User: The site on this GNAT family acetyltransferase from Vibrionaceae combines a loop bearing arginine and tryptophan with strands bearing acidic and aromatic side chains. How can a 73-residue minibinder suit both kinds of charge while also covering the rings?

Target sequence: MIRKAVVSDHSNLVRLFILENQHNAQLAPDIVCETEDVLTLEELEQILADNNQYLVVKEIDGVAVGALLGSITKTPQRRWSQARLYAYLEELIVCPASRGKGIARELVDSFVHWAQSHDAFSVDLHVWSNNDSAMGFYRSYGFSEKQYLMTYAKENSELKL

Starting binder: MERLILSEAKEEYDRLADEFEAGDKSKYKEIRKRVKELKERFYERSYRGLRGGTAFDFYQFASLFLKLVEEAM

Here is the predicted structure of the unmutated complex.
Amino acid sequence: MIRKAVVSDHSNLVRLFILENQHNAQLAPDIVCETEDVLTLEELEQILADNNQYLVVKEIDGVAVGALLGSITKTPQRRWSQARLYAYLEELIVCPASRGKGIARELVDSFVHWAQSHDAFSVDLHVWSNNDSAMGFYRSYGFSEKQYLMTYAKENSELKL
Amino acid sequence: MERLILSEAKEEYDRLADEFEAGDKSKYKEIRKRVKELKERFYERSYRGLRGGTAFDFYQFASLFLKLVEEAM
């Protein structure tokens, strides 16, 4: 069952967000530190009170096995940027033991429906380029690449500056 | 120490953009300073990685905005 999170979900959400932090730290150890300080109770209360944010859990037998956090953003027309009303997918976590069961798709479907009900033109996200499974999932869902962050690292230089 | 509050930063971005589009060149030096500060804060929020969200988009928007302010000065 996919349902909106409540304050009493805090410990379950912390457990899930720690798993995502650990995975991100493996993907990008030069940027992401491992931490257990991933979601304070105050941050959760702020998210739940914000009508422009969306936080749901997938519950199986009373256990939260997955979660999605996202939001909606509106930007006005400027000389340098187009007016946009779009949703952003912040976090998508499925615990390892529950993967391969379509839970990620169920969570994203829920978010896309919510985003559509708020008149969002698109749903955007960021994904690490070396996260092959996430890249494959989002492509199969219907996402396409929009931009790249390119890097040139000193450690790959023959001169080792 | 305290994380950037994204909604407040977006509101300041919009106020500065409104001020720039009003065209009062006597304000451009201050606008440039504040947009540069916002750009750096959006980047730090997006770079830290824990729920950067749309902060990276606004880093890019602030970069374009700053360039236009500087060209108009």

Expert: The starting binder faces the target's R78 and W80 loop with helix 1, while helix 3 reaches both W80 and the strands. All structures and binding changes here are computed predictions, unconfirmed by measurement. Each design is compared with the parent sequence, meaning the best so far, and every substitution is in the binder.

User: What does A17->Q + D18->W do to the interaction with the target?

Expert: It is predicted to loosen the interaction. In the parent sequence, A17 rests against the target's R78 and W80, and D18 forms a salt bridge with that arginine. The design cannot be placed reliably, so crowding and loss of the charge pair are only plausible causes.

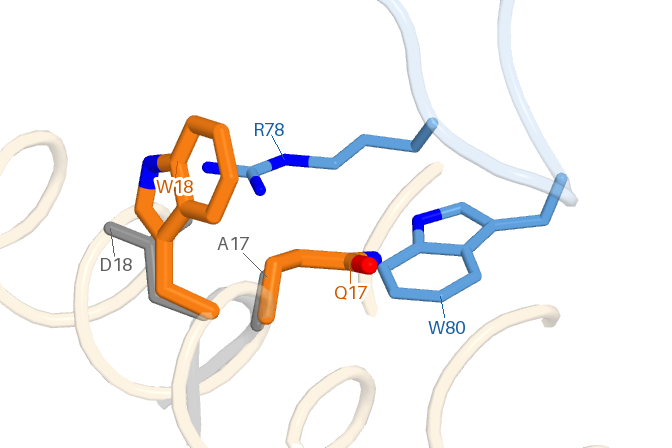
A17->Q + D18->W laid onto the parent pose, with old side chains gray, new ones orange, and target R78 and W80 blue. These views use one predicted model apiece and draw its polar contacts as dashes; some don't hold up in repeat predictions, and the text doesn't count them.

User: What does L50->K + L64->Q do to the binder's affinity?

Expert: Predicted affinity holds steady, and the parent sequence stays. L50, in a binder loop, only grazes the target's N21, D37 and E91, whereas lysine lies against target N24. On helix 3, glutamine keeps the contact that L64 makes with target W80, suggesting that this position tolerates polarity.

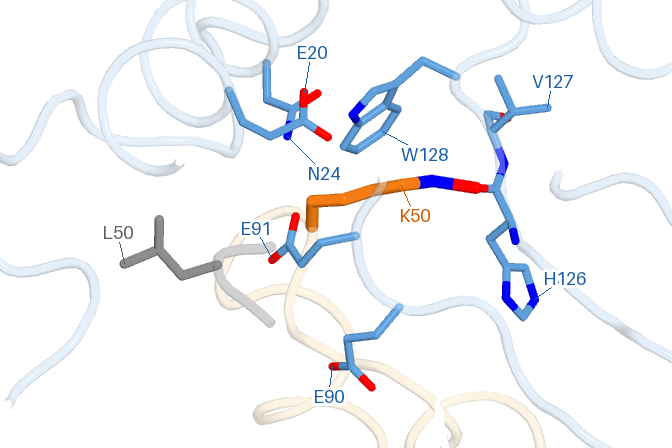
L50->K, with the old binder laid onto the new pose, near target N24, E90 and E91.

User: If D14->N + R51->L is introduced, what happens to binding?

Expert: Binding is expected to stay put, so neither is kept. N14 retains the backbone hydrogen bond to target R78 and replaces the salt bridge with a hydrogen bond. L51 gives up arginine's links to target E43 and the V38 backbone, but stays against target E90 and bonds to it through its own backbone. The new bonds may offset the losses.

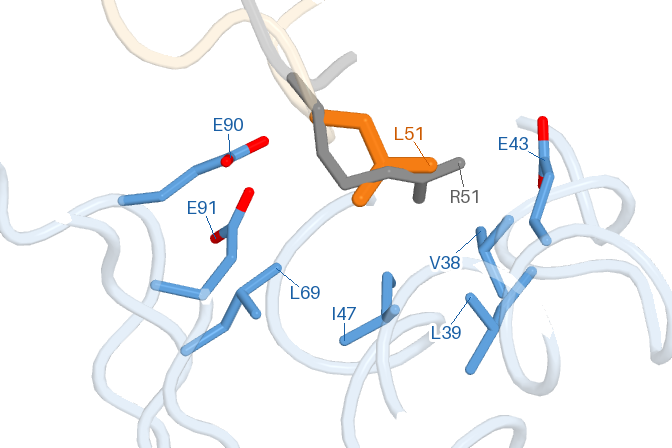
R51->L among target V38, E43, L69 and E90.

User: Say what Y13->K + G53->V does to the interaction.

Expert: It loosens the modelled interaction greatly. The parent's Y13 hydrogen-bonds to target W80, and G53, early in helix 3, bonds through its backbone to target E90. No dependable structure emerges. Lysine may be unwelcome near the basic target loop, and valine may obstruct the backbone's close approach.

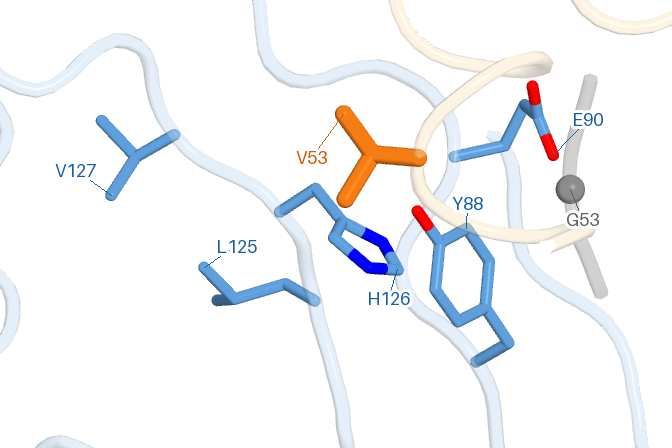
G53->V laid onto the parent pose beside target Y88, E90 and H126.

User: How does Y13->F + E21->K affect affinity?

Expert: It lowers predicted affinity. Phenylalanine lacks the hydroxyl with which Y13 can bond to target W80. Lysine reverses the charge of E21, which pairs with target R78 and hydrogen-bonds to the R79 backbone. Either change on helix 1 could matter, though the new arrangement is uncertain.

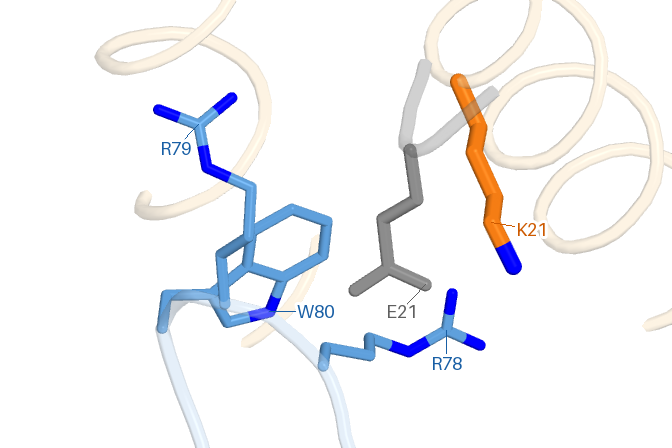
E21->K beside target R78, R79 and W80.

User: What happens to binding with Y13->V + E21->D?

Expert: Computed binding decreases. Valine cannot supply tyrosine's hydrogen bond to target W80, and aspartate keeps the negative charge but may be too short for target R78 and R79. These are inferences from the parent sequence, since this design has no trustworthy placement.

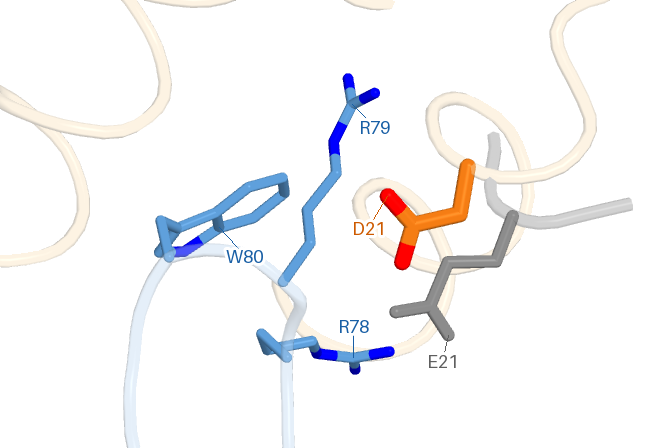
E21->D with target R78, R79 and W80.

User: What does Q60->S + L64->N do to the interaction?

Expert: Nothing notable is predicted, and the parent sequence stands. On helix 3, serine loses the hydrogen bond from Q60 to target Q147 and finds no lasting partner, while asparagine still touches target W80. Neither that bond nor leucine's hydrophobic bulk appears essential.

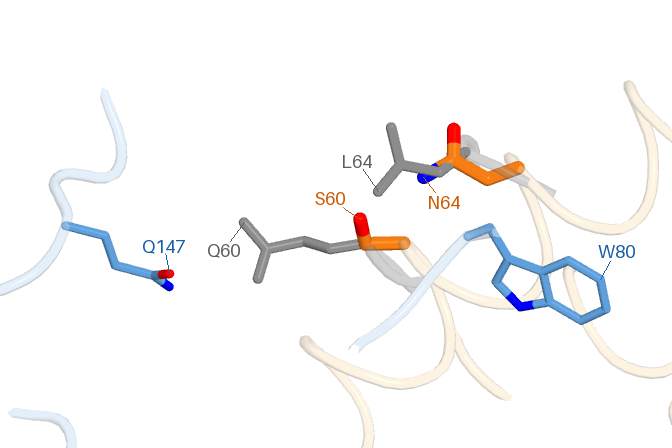
L64->N and Q60->S with target W80 and Q147.

User: What does T54->Q + F65->Q do to affinity?

Expert: It is expected to lower it. In the parent's helix 3, T54 sits against target Y86 and Y88, and F65 against target W80. A longer side chain might fit poorly by the tyrosines, or an amide might suit the tryptophan less well, but the modelled complex is too uncertain to tell.

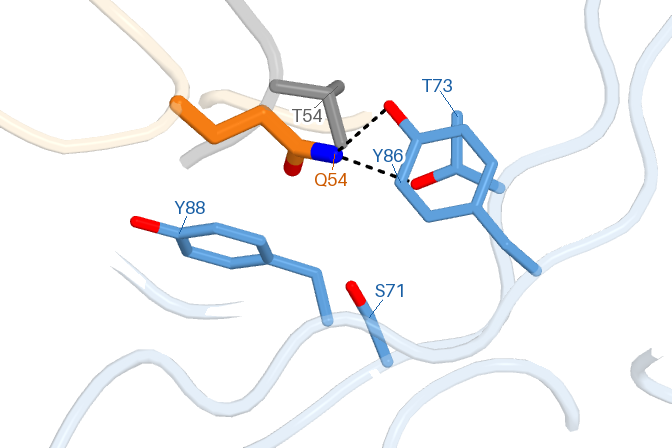
T54->Q near target S71, T73, Y86 and Y88.

User: Suppose D18->L + F58->V goes in. What happens to binding?

Expert: Predicted binding falls sharply. Leucine removes the charge that pairs D18 with target R78, and valine shortens the helix 3 side chain that meets target T75. Support from both helices may weaken together, although the new contacts cannot be established.

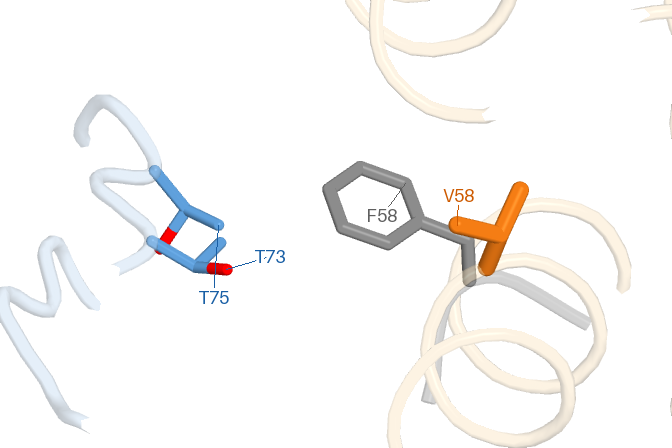
F58->V laid onto the parent pose next to target T73 and T75.

User: Say what D14->E + L68->E does to the interaction.

Expert: It tightens the predicted interaction greatly, and this design becomes the parent sequence. E14 keeps the salt bridge and backbone hydrogen bond to target R78 and also reaches target P76. E68, on helix 3, lies against target W80 as leucine does. Longer reach and extra negative charge near a basic loop could both help, but their shares cannot be separated.

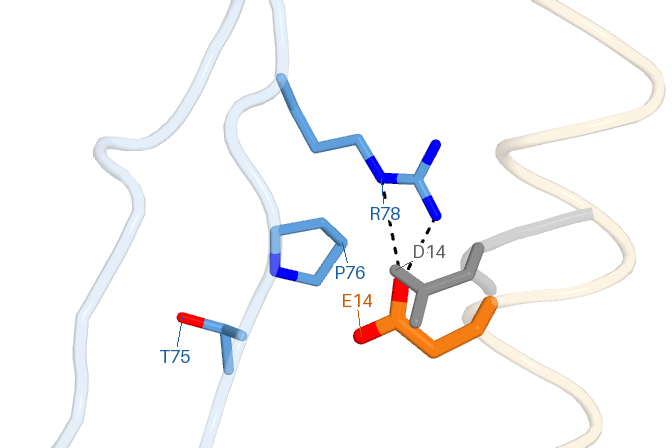
D14->E beside target T75, P76 and R78.

User: How does R51->N + F65->A affect affinity?

Expert: Computed affinity is about level, so neither carries forward. N51 stays against target E90 and hydrogen-bonds to target Q53, losing arginine's other links, including the salt bridge to target E43. A65 still touches target W80. Elsewhere, binder L50 gains contact with target F17 and L39, while binder T54 leaves target Y86 and Y88. These shifts may roughly cancel.

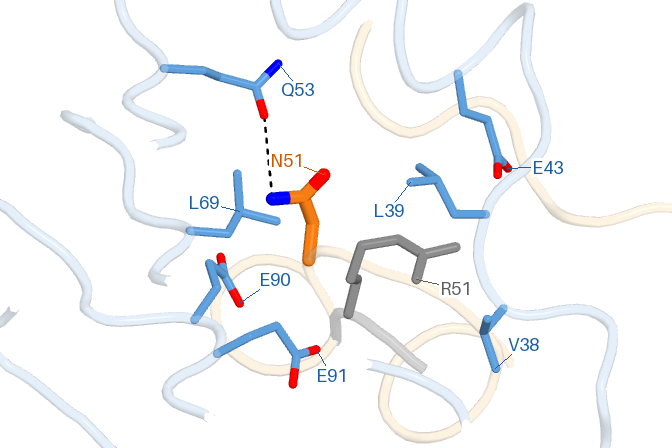
R51->N among target V38, E43, Q53 and E90.

User: With K10->Y + F65->R, what happens to binding?

Expert: Binding is predicted to drop steeply. The parent's K10, on helix 1, hydrogen-bonds to target T73, and F65 meets target W80. The design has no reliable pose. Since alanine at 65 is tolerated alongside R51->N, ring loss alone is an unlikely cause. Positive charge near the basic loop, or tyrosine's bulk at 10, is more plausible.

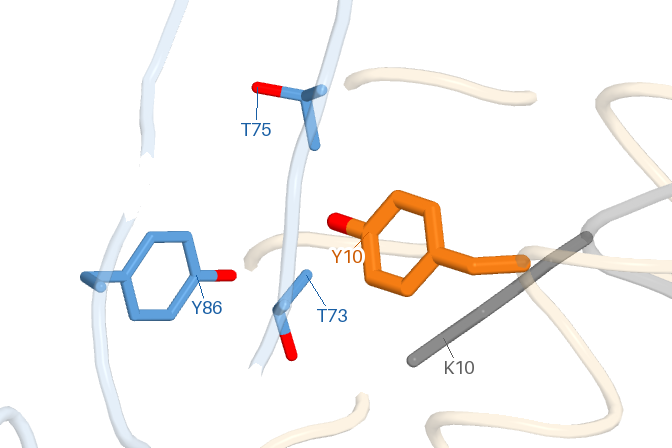
K10->Y near target T73, T75 and Y86.

User: What does A17->G + D57->E do to the interaction?

Expert: It tightens the modelled interaction, and both enter the parent sequence. G17 only brushes target R78 and W80, where alanine sits more snugly. On helix 3, E57 keeps the hydrogen bond to target Y86 and now lies along target Y86, Y88 and H126, though still near the like-charged D124.

Binder L50 also gains target F17 and L39, while binder R51 loses its bonds to target V38 and E43. The added packing may outweigh the losses, but neither substitution is tested alone.

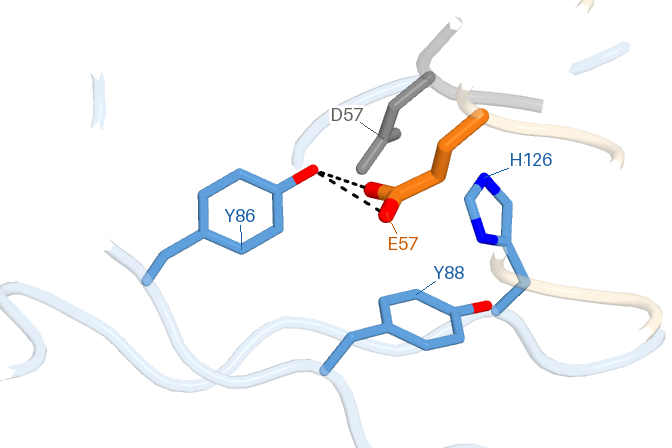
D57->E with target Y86, Y88 and H126.

User: What does Y13->F + E21->K do to affinity in this parent sequence?

Expert: It lowers predicted affinity by a large margin. Again, the substitutions remove the groups that bond to target W80 and pair with target R78, and no convincing complex results. The glutamates added elsewhere apparently cannot compensate.

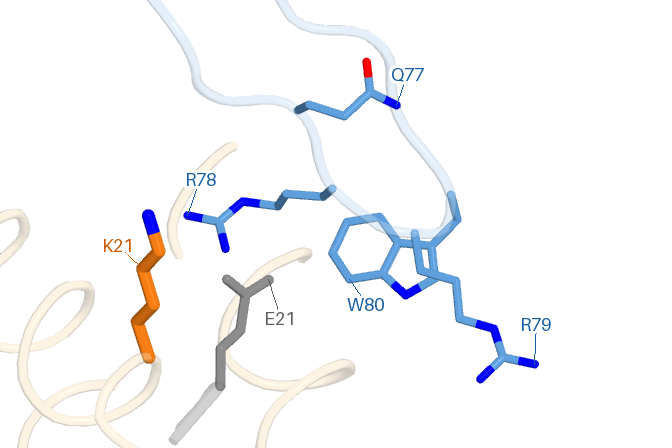
E21->K alongside target Q77, R78, R79 and W80.

User: If Y13->F + L50->E is introduced, what happens to binding?

Expert: A large decrease is expected. Y13 loses the hydroxyl it offers target W80. In this parent sequence, L50 nestles among target F17, L39, L69 and E91, so glutamate would bring a charge into mostly hydrophobic surroundings beside another acid. That could add to the cost, but the new geometry is unresolved.

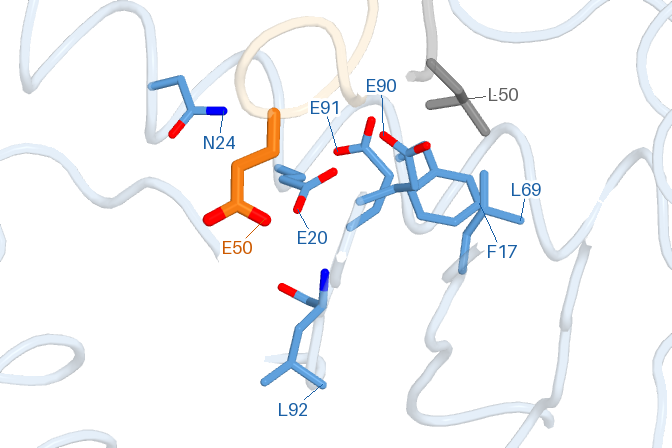
L50->E laid onto the parent pose near target F17, L69, E90 and E91.

User: Say what D18->F + T54->Y does to the interaction.

Expert: It loosens the computed interaction severely. Phenylalanine cannot replace the salt bridge from D18 to target R78. T54 here hydrogen-bonds to target E90 through both backbone and side chain, an arrangement that a bulky ring might disrupt. Without a credible pose, both explanations remain tentative.

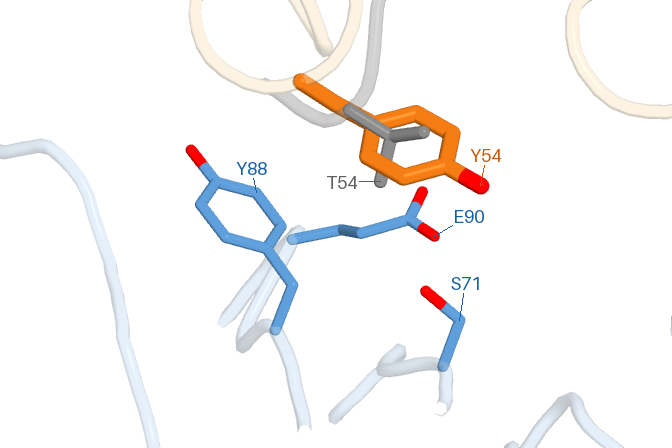
T54->Y beside target S71, Y88 and E90.

User: What does G17->A + F61->L do to affinity?

Expert: It raises predicted affinity, and both are kept. The restored alanine settles against target R78 and W80 again. On helix 3, F61 rests on target T75, whereas leucine only skims target T75, S81 and W80. Binder R3 also gains contact with target D37. Alanine's methyl group may help by filling space, but the contacts do not show why leucine would help, if it does.

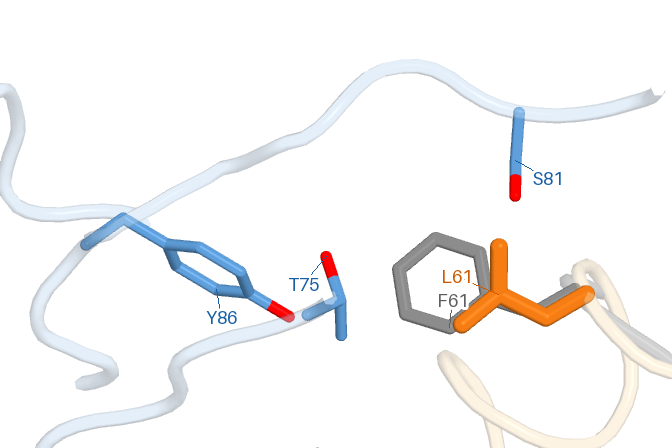
F61->L near target T75, S81 and Y86.

User: Which design ranks highest overall?

Expert: The one carrying D14->E + D57->E + F61->L + L68->E relative to the start. It is predicted to bind far better than the starting binder, and its interface is modelled with confidence.

Its sequence: MERLILSEAKEEYERLADEFEAGDKSKYKEIRKRVKELKERFYERSYRGLRGGTAFEFYQLASLFLKEVEEAM

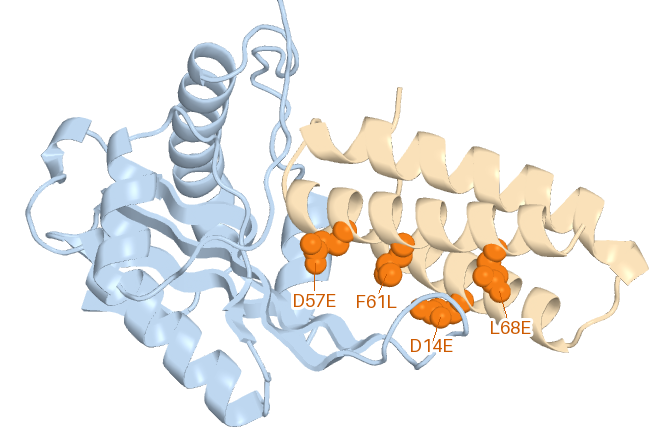
The whole final complex, with the target pale blue, the binder pale orange, and side chains that differ from the start as orange spheres.

User: What does this target want from a binder?

Expert: The predictions favor acids around target R78, with glutamate at binder positions 14 and 21 and aspartate at 18. They favor surrounding target W80 with the binder's hydrogen-bonding Y13, small A17 and aromatic F20, joined by positions 64, 65 and 68. That covering need not be wholly hydrophobic, since 64 accepts amides and 68 accepts glutamate.

Along the strands, they favor a compact hydrogen-bonding threonine at 54 for target E90, and glutamate at 57 to reach target Y86, Y88 and H126. Leucine at 50 suits the patch formed by target F17, L39 and L69. Binder positions 51 and 60 appear more forgiving.

They disfavor designs that replace Y13, put hydrophobic residues at 18, shorten or reverse the charge of E21, or enlarge G53 or T54. Tyrosine at 10, glutamate at 50, valine at 58 and arginine at 65 also occur in designs predicted to bind much more weakly. Because every substitution comes with a partner, each of these preferences is an inference from paired changes.